# Designing a minibinder against thioredoxin domain-containing protein 17

A phenylalanine projects from a helix of thioredoxin domain-containing protein 17 from Parachela, offering its ring to a 71-residue minibinder.

Target sequence: MTLDGTSESPSHQVHSHHSAMASPTHLHKASSVFEFRAWGQECHSRIPKFFGYFYGNEDPTTGRSWCPDCVIAEPIIKEALKHAPDGTQMIRTAVGNRDEWKNPENEWRRELKLKCIPTLIKFVEGREVDRLEELDCASPDRVSEFLQDC

Starting binder: VSDEEEEGGRFGLLRAIRNYRRVRRAAEEEGIEAAERIAREFLATVRSPRFARFYRKEFERLLEEARRAAQ

Predicted starting complex, target first:
Amino acid sequence: MTLDGTSESPSHQVHSHHSAMASPTHLHKASSVFEFRAWGQECHSRIPKFFGYFYGNEDPTTGRSWCPDCVIAEPIIKEALKHAPDGTQMIRTAVGNRDEWKNPENEWRRELKLKCIPTLIKFVEGREVDRLEELDCASPDRVSEFLQDC
Amino acid sequence: VSDEEEEGGRFGLLRAIRNYRRVRRAAEEEGIEAAERIAREFLATVRSPRFARFYRKEFERLLEEARRAAQ
């Protein structure tokens, strides 16, 4: 199953392979704290649980983040999402280019106490309840368990 | 269709995000008075009390940061 906003598997209904064709996952993109909070309101109104994934901006030409750890984590997060529970909600959040991230007054460092990237945060009832940081985001088992944990 | 449903949908949130960016840009390029006007005009269009409260709080935070930066 394609993700929200991607190419439709313009064909729909079929054998089961099923594939494990994914249940709907609600993905949003944010590039500011306001955008993150706005999408968080929409996620909360559906089910009061969602994840934020925070990474360094991707080069529009290559698609790669300037942050090497984020480059490693990205495919791991993507794969784990395929097996996450139905209705899983995630806000993919670009925290800035390298210079913006290195600035100690970066809004993400202030507003979410973000210390490092990549970081994955679980929100329940509008509050952060847990996070995975850096090398933990490069562990498929840790990421998969984190996305499946209630 | 209720105001909550319209303003909480993808279109309504994208409109709010666009106006937030307009306010930030105005504060940087035109000055704080222009930014305050744009914020006020957008907030006047928000019918849902819940979203009006949320956006008002967020836009005021943005404007406070802009005022400090102007000093």

This ring, Phe34, shares the target site with Glu35, Arg37, Ala38, Trp39, Gln41, Glu42 and Ser45. The binder meets them with helices 2 and 4. Every structure and outcome below comes from computation, not from an assay.

## 1. A16M

The predicted effect of A16M is negative. Ala16, on binder helix 2, only grazes target Phe34. With methionine there is no reliable pose, so crowding by the longer side chain is only a possible cause. The starting design remains the current lead.

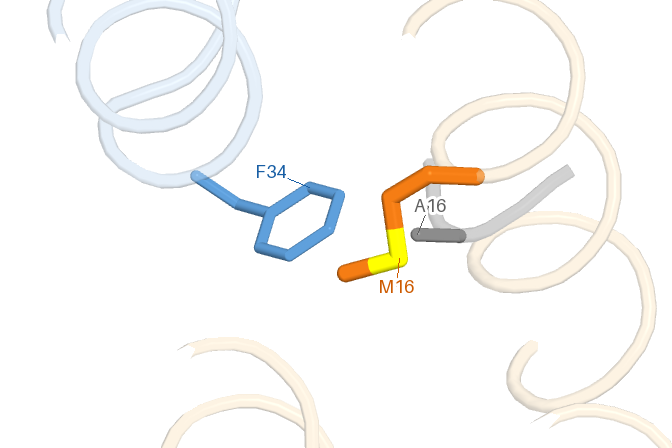
A16M beside target Phe34, with the old side chain gray, the new one orange and the target's residues blue. Only one of the repeated predictions is pictured each time, with dashes for its possible hydrogen bonds; the description keeps to bonds found in a majority of the models.

## 2. E58R/R61M/E65W

Computed binding goes down with E58R/R61M/E65W. These helix 4 positions originally form salt bridges with target Arg37, Glu111 and Arg110, respectively. Losing those pairings may explain why the candidate cannot be placed with confidence.

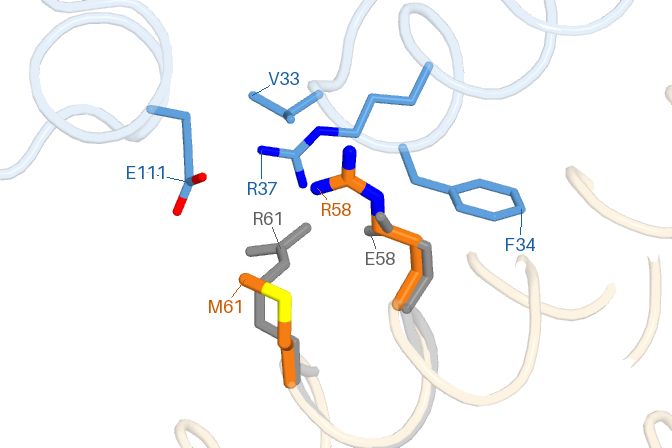
E58R and R61M, laid onto the earlier pose, near target Phe34, Arg37 and Glu111.

## 3. L13V/L14Q

With L13V/L14Q, predicted binding is greatly improved. The pose shifts, yet both helix 2 positions keep their target partners: Ala38, Trp39 and Glu42 for residue 13, and Trp39 for residue 14. The shorter valine may let the helix settle better, but neither change is tested alone. This candidate becomes the current lead.

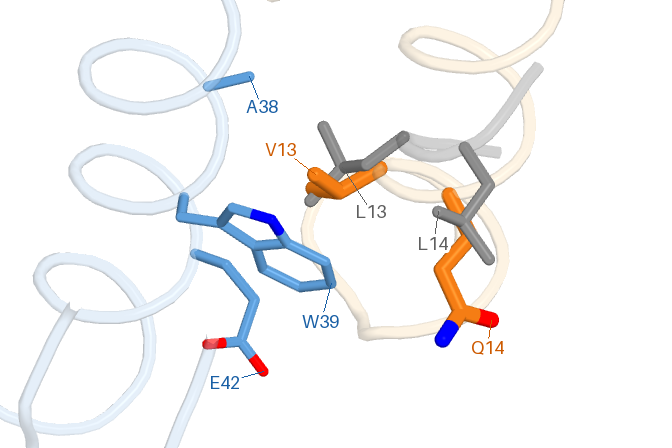
L13V/L14Q against target Ala38, Trp39 and Glu42.

## 4. V13L/R50E/E58P

V13L/R50E/E58P has a strongly negative predicted effect. In a shifted pose, binder Leu13 keeps target Glu42 but leaves Ala38 and Trp39. On helix 4, Glu50 lacks the arginine's hydrogen bonds to target Gln41 and Ser45, while Pro58 loses the bridge to target Arg37 and may distort its helix.

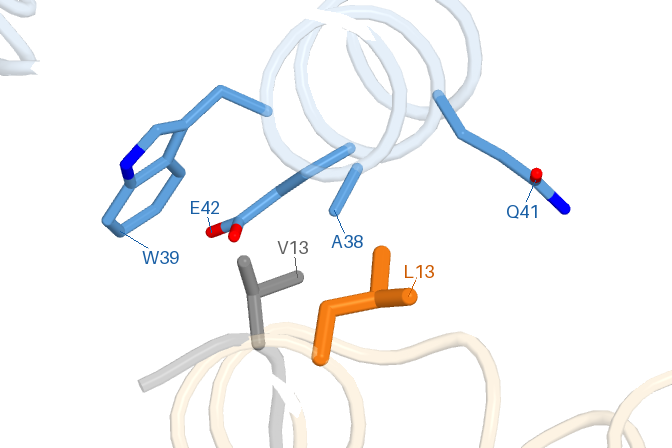
V13L among target Ala38, Trp39, Gln41 and Glu42.

## 5. F51W

Computed binding goes up with F51W. The phenylalanine on binder helix 4 rests against target Gln41, whereas tryptophan also reaches Glu42 as the pose adjusts. Its larger ring probably covers more of these side chains' nonpolar stems. The change joins the current lead.

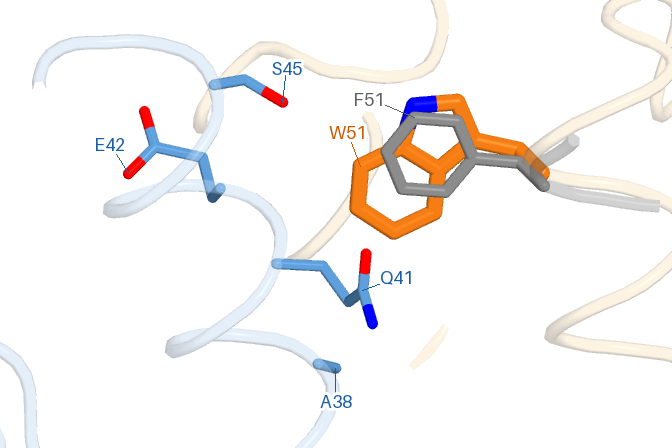
F51W near target Gln41, Glu42 and Ser45.

## 6. F54M/R61E

Predicted binding is reduced by F54M/R61E. On helix 4, Met54 retains target Arg37 and Ala38 but loses the ring's contact with Gln41. Glu61 removes a positive charge near target Arg37 without finding a stable partner. The lost packing may outweigh any relief from repulsion.

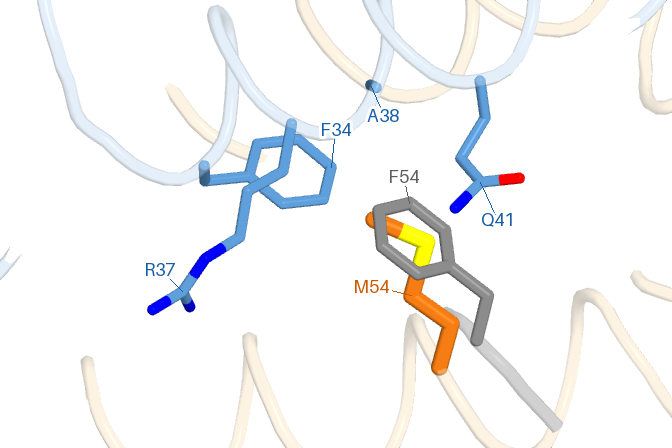
F54M beside target Arg37, Ala38 and Gln41.

## 7. R10P

R10P leaves predicted binding essentially unchanged. Binder Arg10 lies against target Trp39, and proline touches both Trp39 and Glu42. The position is at the start of helix 2, where proline is generally tolerated. The current lead keeps arginine.

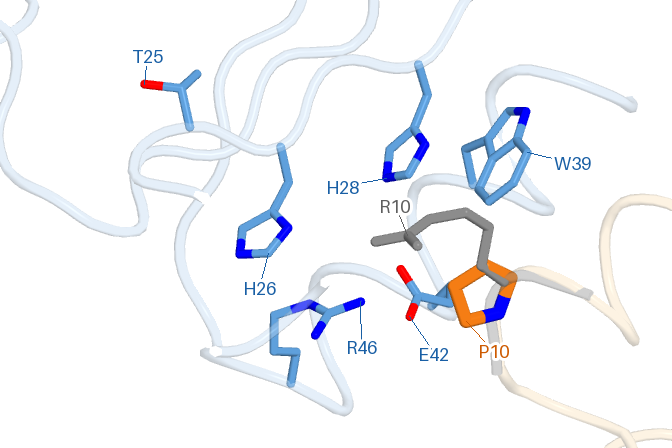
R10P near target Trp39 and Glu42.

## 8. V13I/E58D

The predicted effect of V13I/E58D is negative. Both residues keep their target partners, including the salt bridge from position 58 to Arg37, but binder Trp51 loses target Glu42. Extra bulk at 13 or shorter reach at 58 could disturb the fit, and the contacts cannot say which.

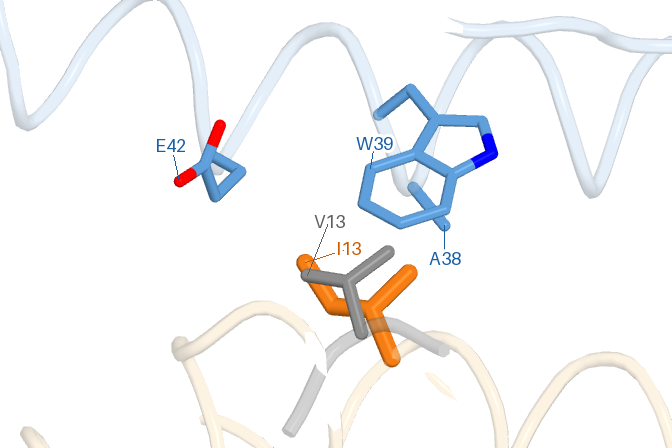
V13I against target Ala38, Trp39 and Glu42.

## 9. V13H/A16W/Y20L

Computed binding goes down sharply with V13H/A16W/Y20L, and no dependable pose emerges. Helix 2 gains bulk where Val13 meets target Ala38 and Trp39 and where Ala16 skims target Phe34. It also loses the Tyr20 ring against Phe34. Crowding and lost packing are both plausible causes.

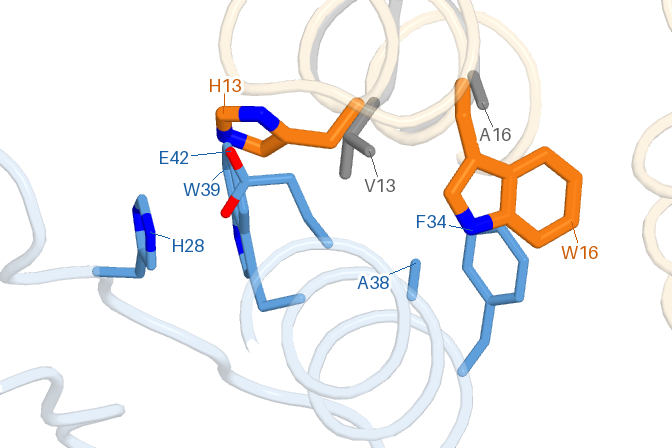
V13H and A16W, laid onto the earlier pose, near target Phe34, Ala38 and Trp39.

## 10. Q14E

Q14E has a roughly neutral predicted effect. Glutamine and glutamate at this helix 2 position both lean on target Trp39, suggesting that their shared shape matters more than charge. Gln14 stays.

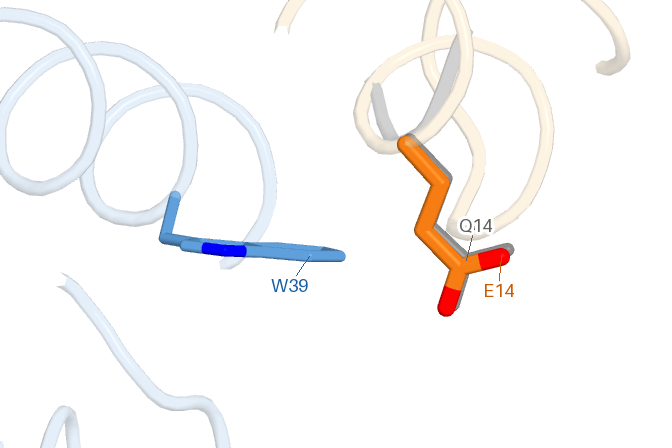
Q14E beside target Trp39.

## 11. V13L/F54K

Predicted binding is greatly reduced by V13L/F54K. The binder shifts, with Leu13 leaving target Ala38 and Trp39 to lie on Gln41 and Glu42. Lys54 only brushes target Gln41, and binder Glu58 loses its bridge to Arg37. A flexible, positive side chain seems a poor substitute for a ring beside that target arginine, although leucine may also contribute.

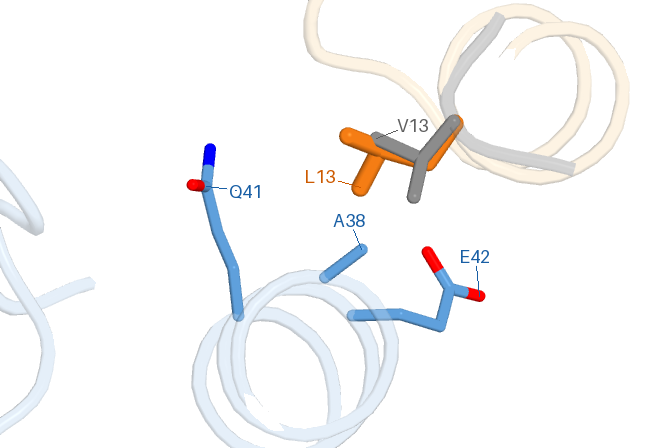
V13L near target Ala38, Gln41 and Glu42, with the old binder laid onto the new pose.

## 12. E58K

With E58K, computed binding goes down. Lysine on helix 4 still contacts target Phe34 but cannot form the salt bridge with Arg37. Because the packing survives, this single change points to the value of the negative charge.

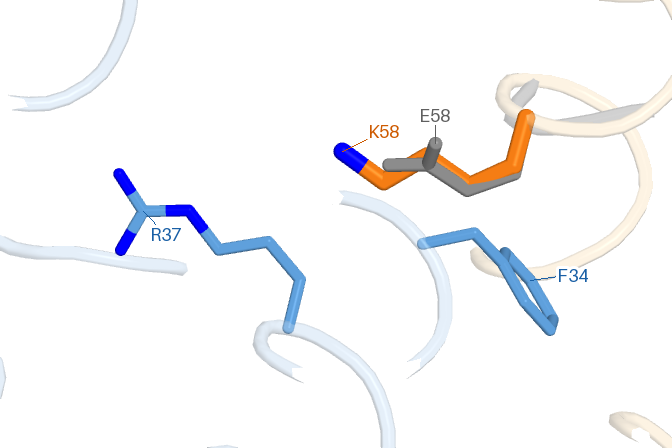
E58K near target Phe34 and Arg37, with the old binder laid onto the new pose.

## 13. F54L

The predicted effect of F54L is strongly negative. Binder Phe54 spans target Arg37, Ala38 and Gln41, whereas leucine scarcely reaches Gln41. Binder Trp51 also loses target Glu42. Hydrophobicity alone appears insufficient here, and the ring's breadth and reach probably matter.

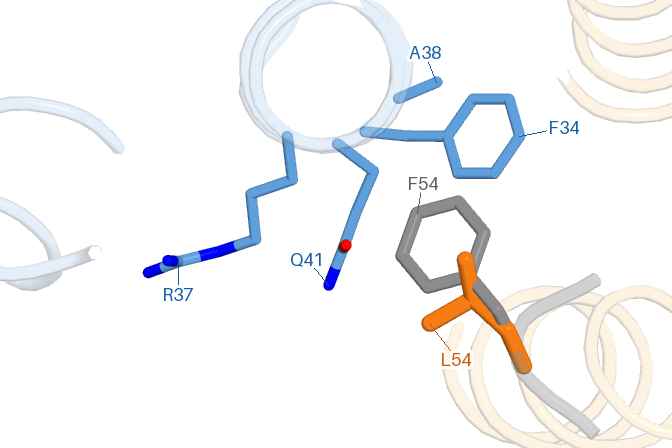
F54L beside target Arg37, Ala38 and Gln41.

## 14. E7D/R10P/R21K

Predicted binding is improved by E7D/R10P/R21K. Position 7, on helix 1, has no lasting target contact before or after, and Lys21, on helix 2, preserves the salt bridge to target Glu35. Pro10 touches target Trp39 and Glu42 only lightly. That glutamate loses binder Val13 but gains a hydrogen bond from the backbone of binder Gly9.

The new bond may explain the gain, but R10P alone is neutral, so no single change earns the credit. All three enter the current lead.

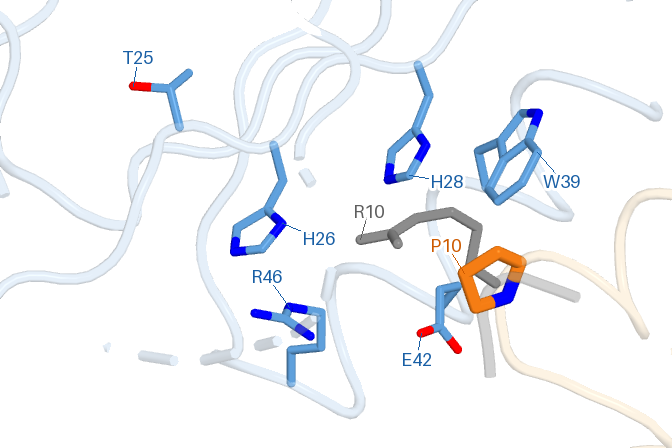
R10P with target Trp39 and Glu42 nearby.

## 15. W51N/E58M/R61Y

Computed binding goes down steeply with W51N/E58M/R61Y, which yields no trustworthy pose. Helix 4 gives up the tryptophan covering target Gln41 and Glu42 and the glutamate paired with Arg37. These losses probably outweigh removing binder Arg61's like charge near Arg37.

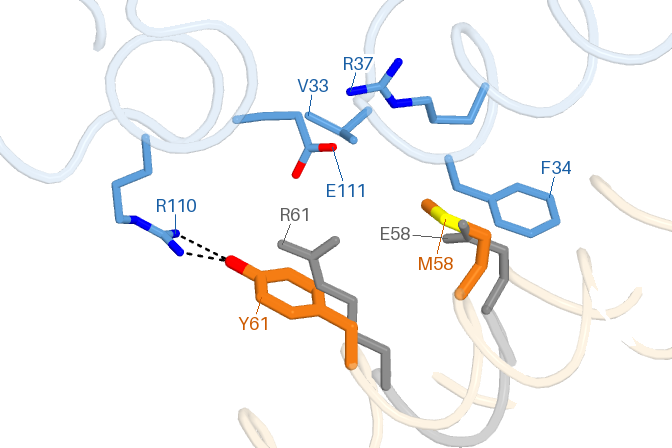
E58M and R61Y near target Phe34, Arg37, Arg110 and Glu111.

## 16. I17V

Predicted binding is about the same with I17V. On helix 2, the smaller valine keeps target Phe34 and Glu35 but loses Trp39. Nearby contacts rearrange, perhaps in compensation: target Glu35, for example, trades its salt bridge with binder Lys21 for a hydrogen bond with Gln14. Ile17 is retained.

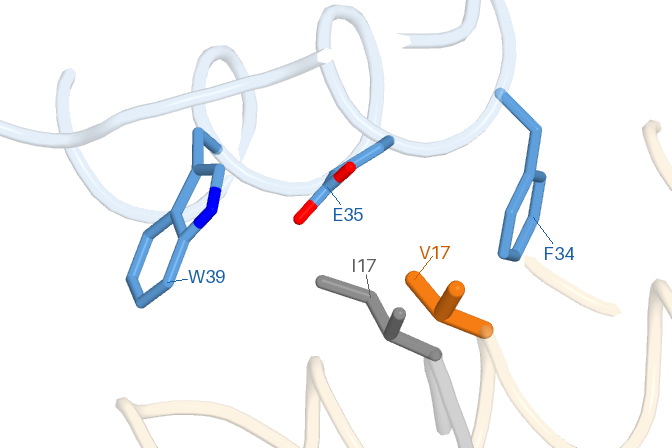
I17V against target Phe34, Glu35 and Trp39.

## 17. P10F/V13L/F54E

P10F/V13L/F54E has a large negative predicted effect. The binder adopts a different pose, in which Leu13 lies on target Phe34 instead of Ala38 and Trp39, and neither Phe10 nor Glu54 holds a steady contact. Losing the ring at 54 is a likely contributor, given the result for F54L.

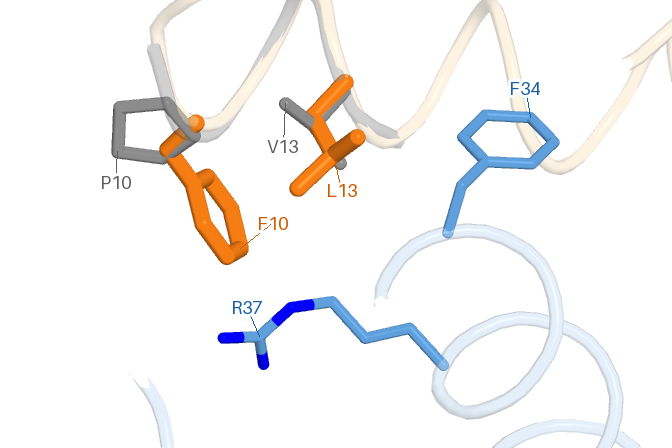
V13L and P10F near target Phe34 and Arg37, with the old binder laid onto the new pose.

## What the target wants from a binder

Candidate 14 is the best design overall. It carries E7D/R10P/L13V/L14Q/R21K/F51W, and its predicted binding is greatly improved over the start.

Final binder: VSDEEEDGGPFGVQRAIRNYKRVRRAAEEEGIEAAERIAREFLATVRSPRWARFYRKEFERLLEEARRAAQ

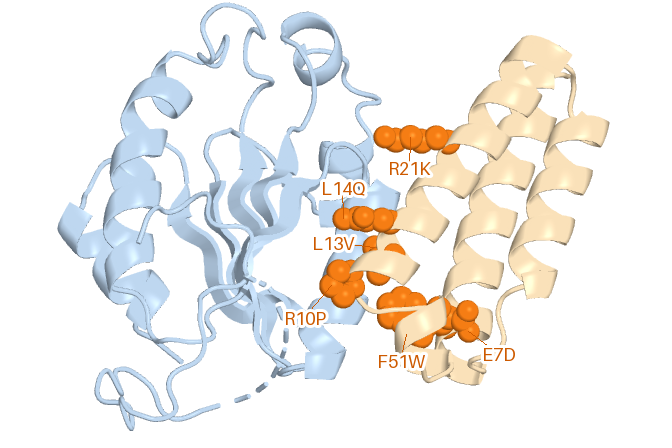
The final complex, with the target pale blue, the binder pale orange and side chains that differ from the start as orange spheres.

On binder helix 4, the predictions favor phenylalanine at 54 across target Arg37, Ala38 and Gln41, tryptophan at 51 over Gln41 and Glu42, and glutamate at 58 paired with Arg37. Binder Tyr20, Tyr55 and Phe59 surround target Phe34 in the model, though none is tested alone.

On helix 2, they favor a compact valine at 13 against target Ala38 and Trp39, although that evidence comes from combined changes. Position 17 accepts isoleucine or valine, 14 glutamine or glutamate, and 10 arginine or proline. The best model also pairs binder Lys21 with target Glu35, and the Gly9 backbone with target Glu42.

The predictions argue against replacing the ring at 54, reversing the charge at 58 and, less certainly, enlarging residue 13.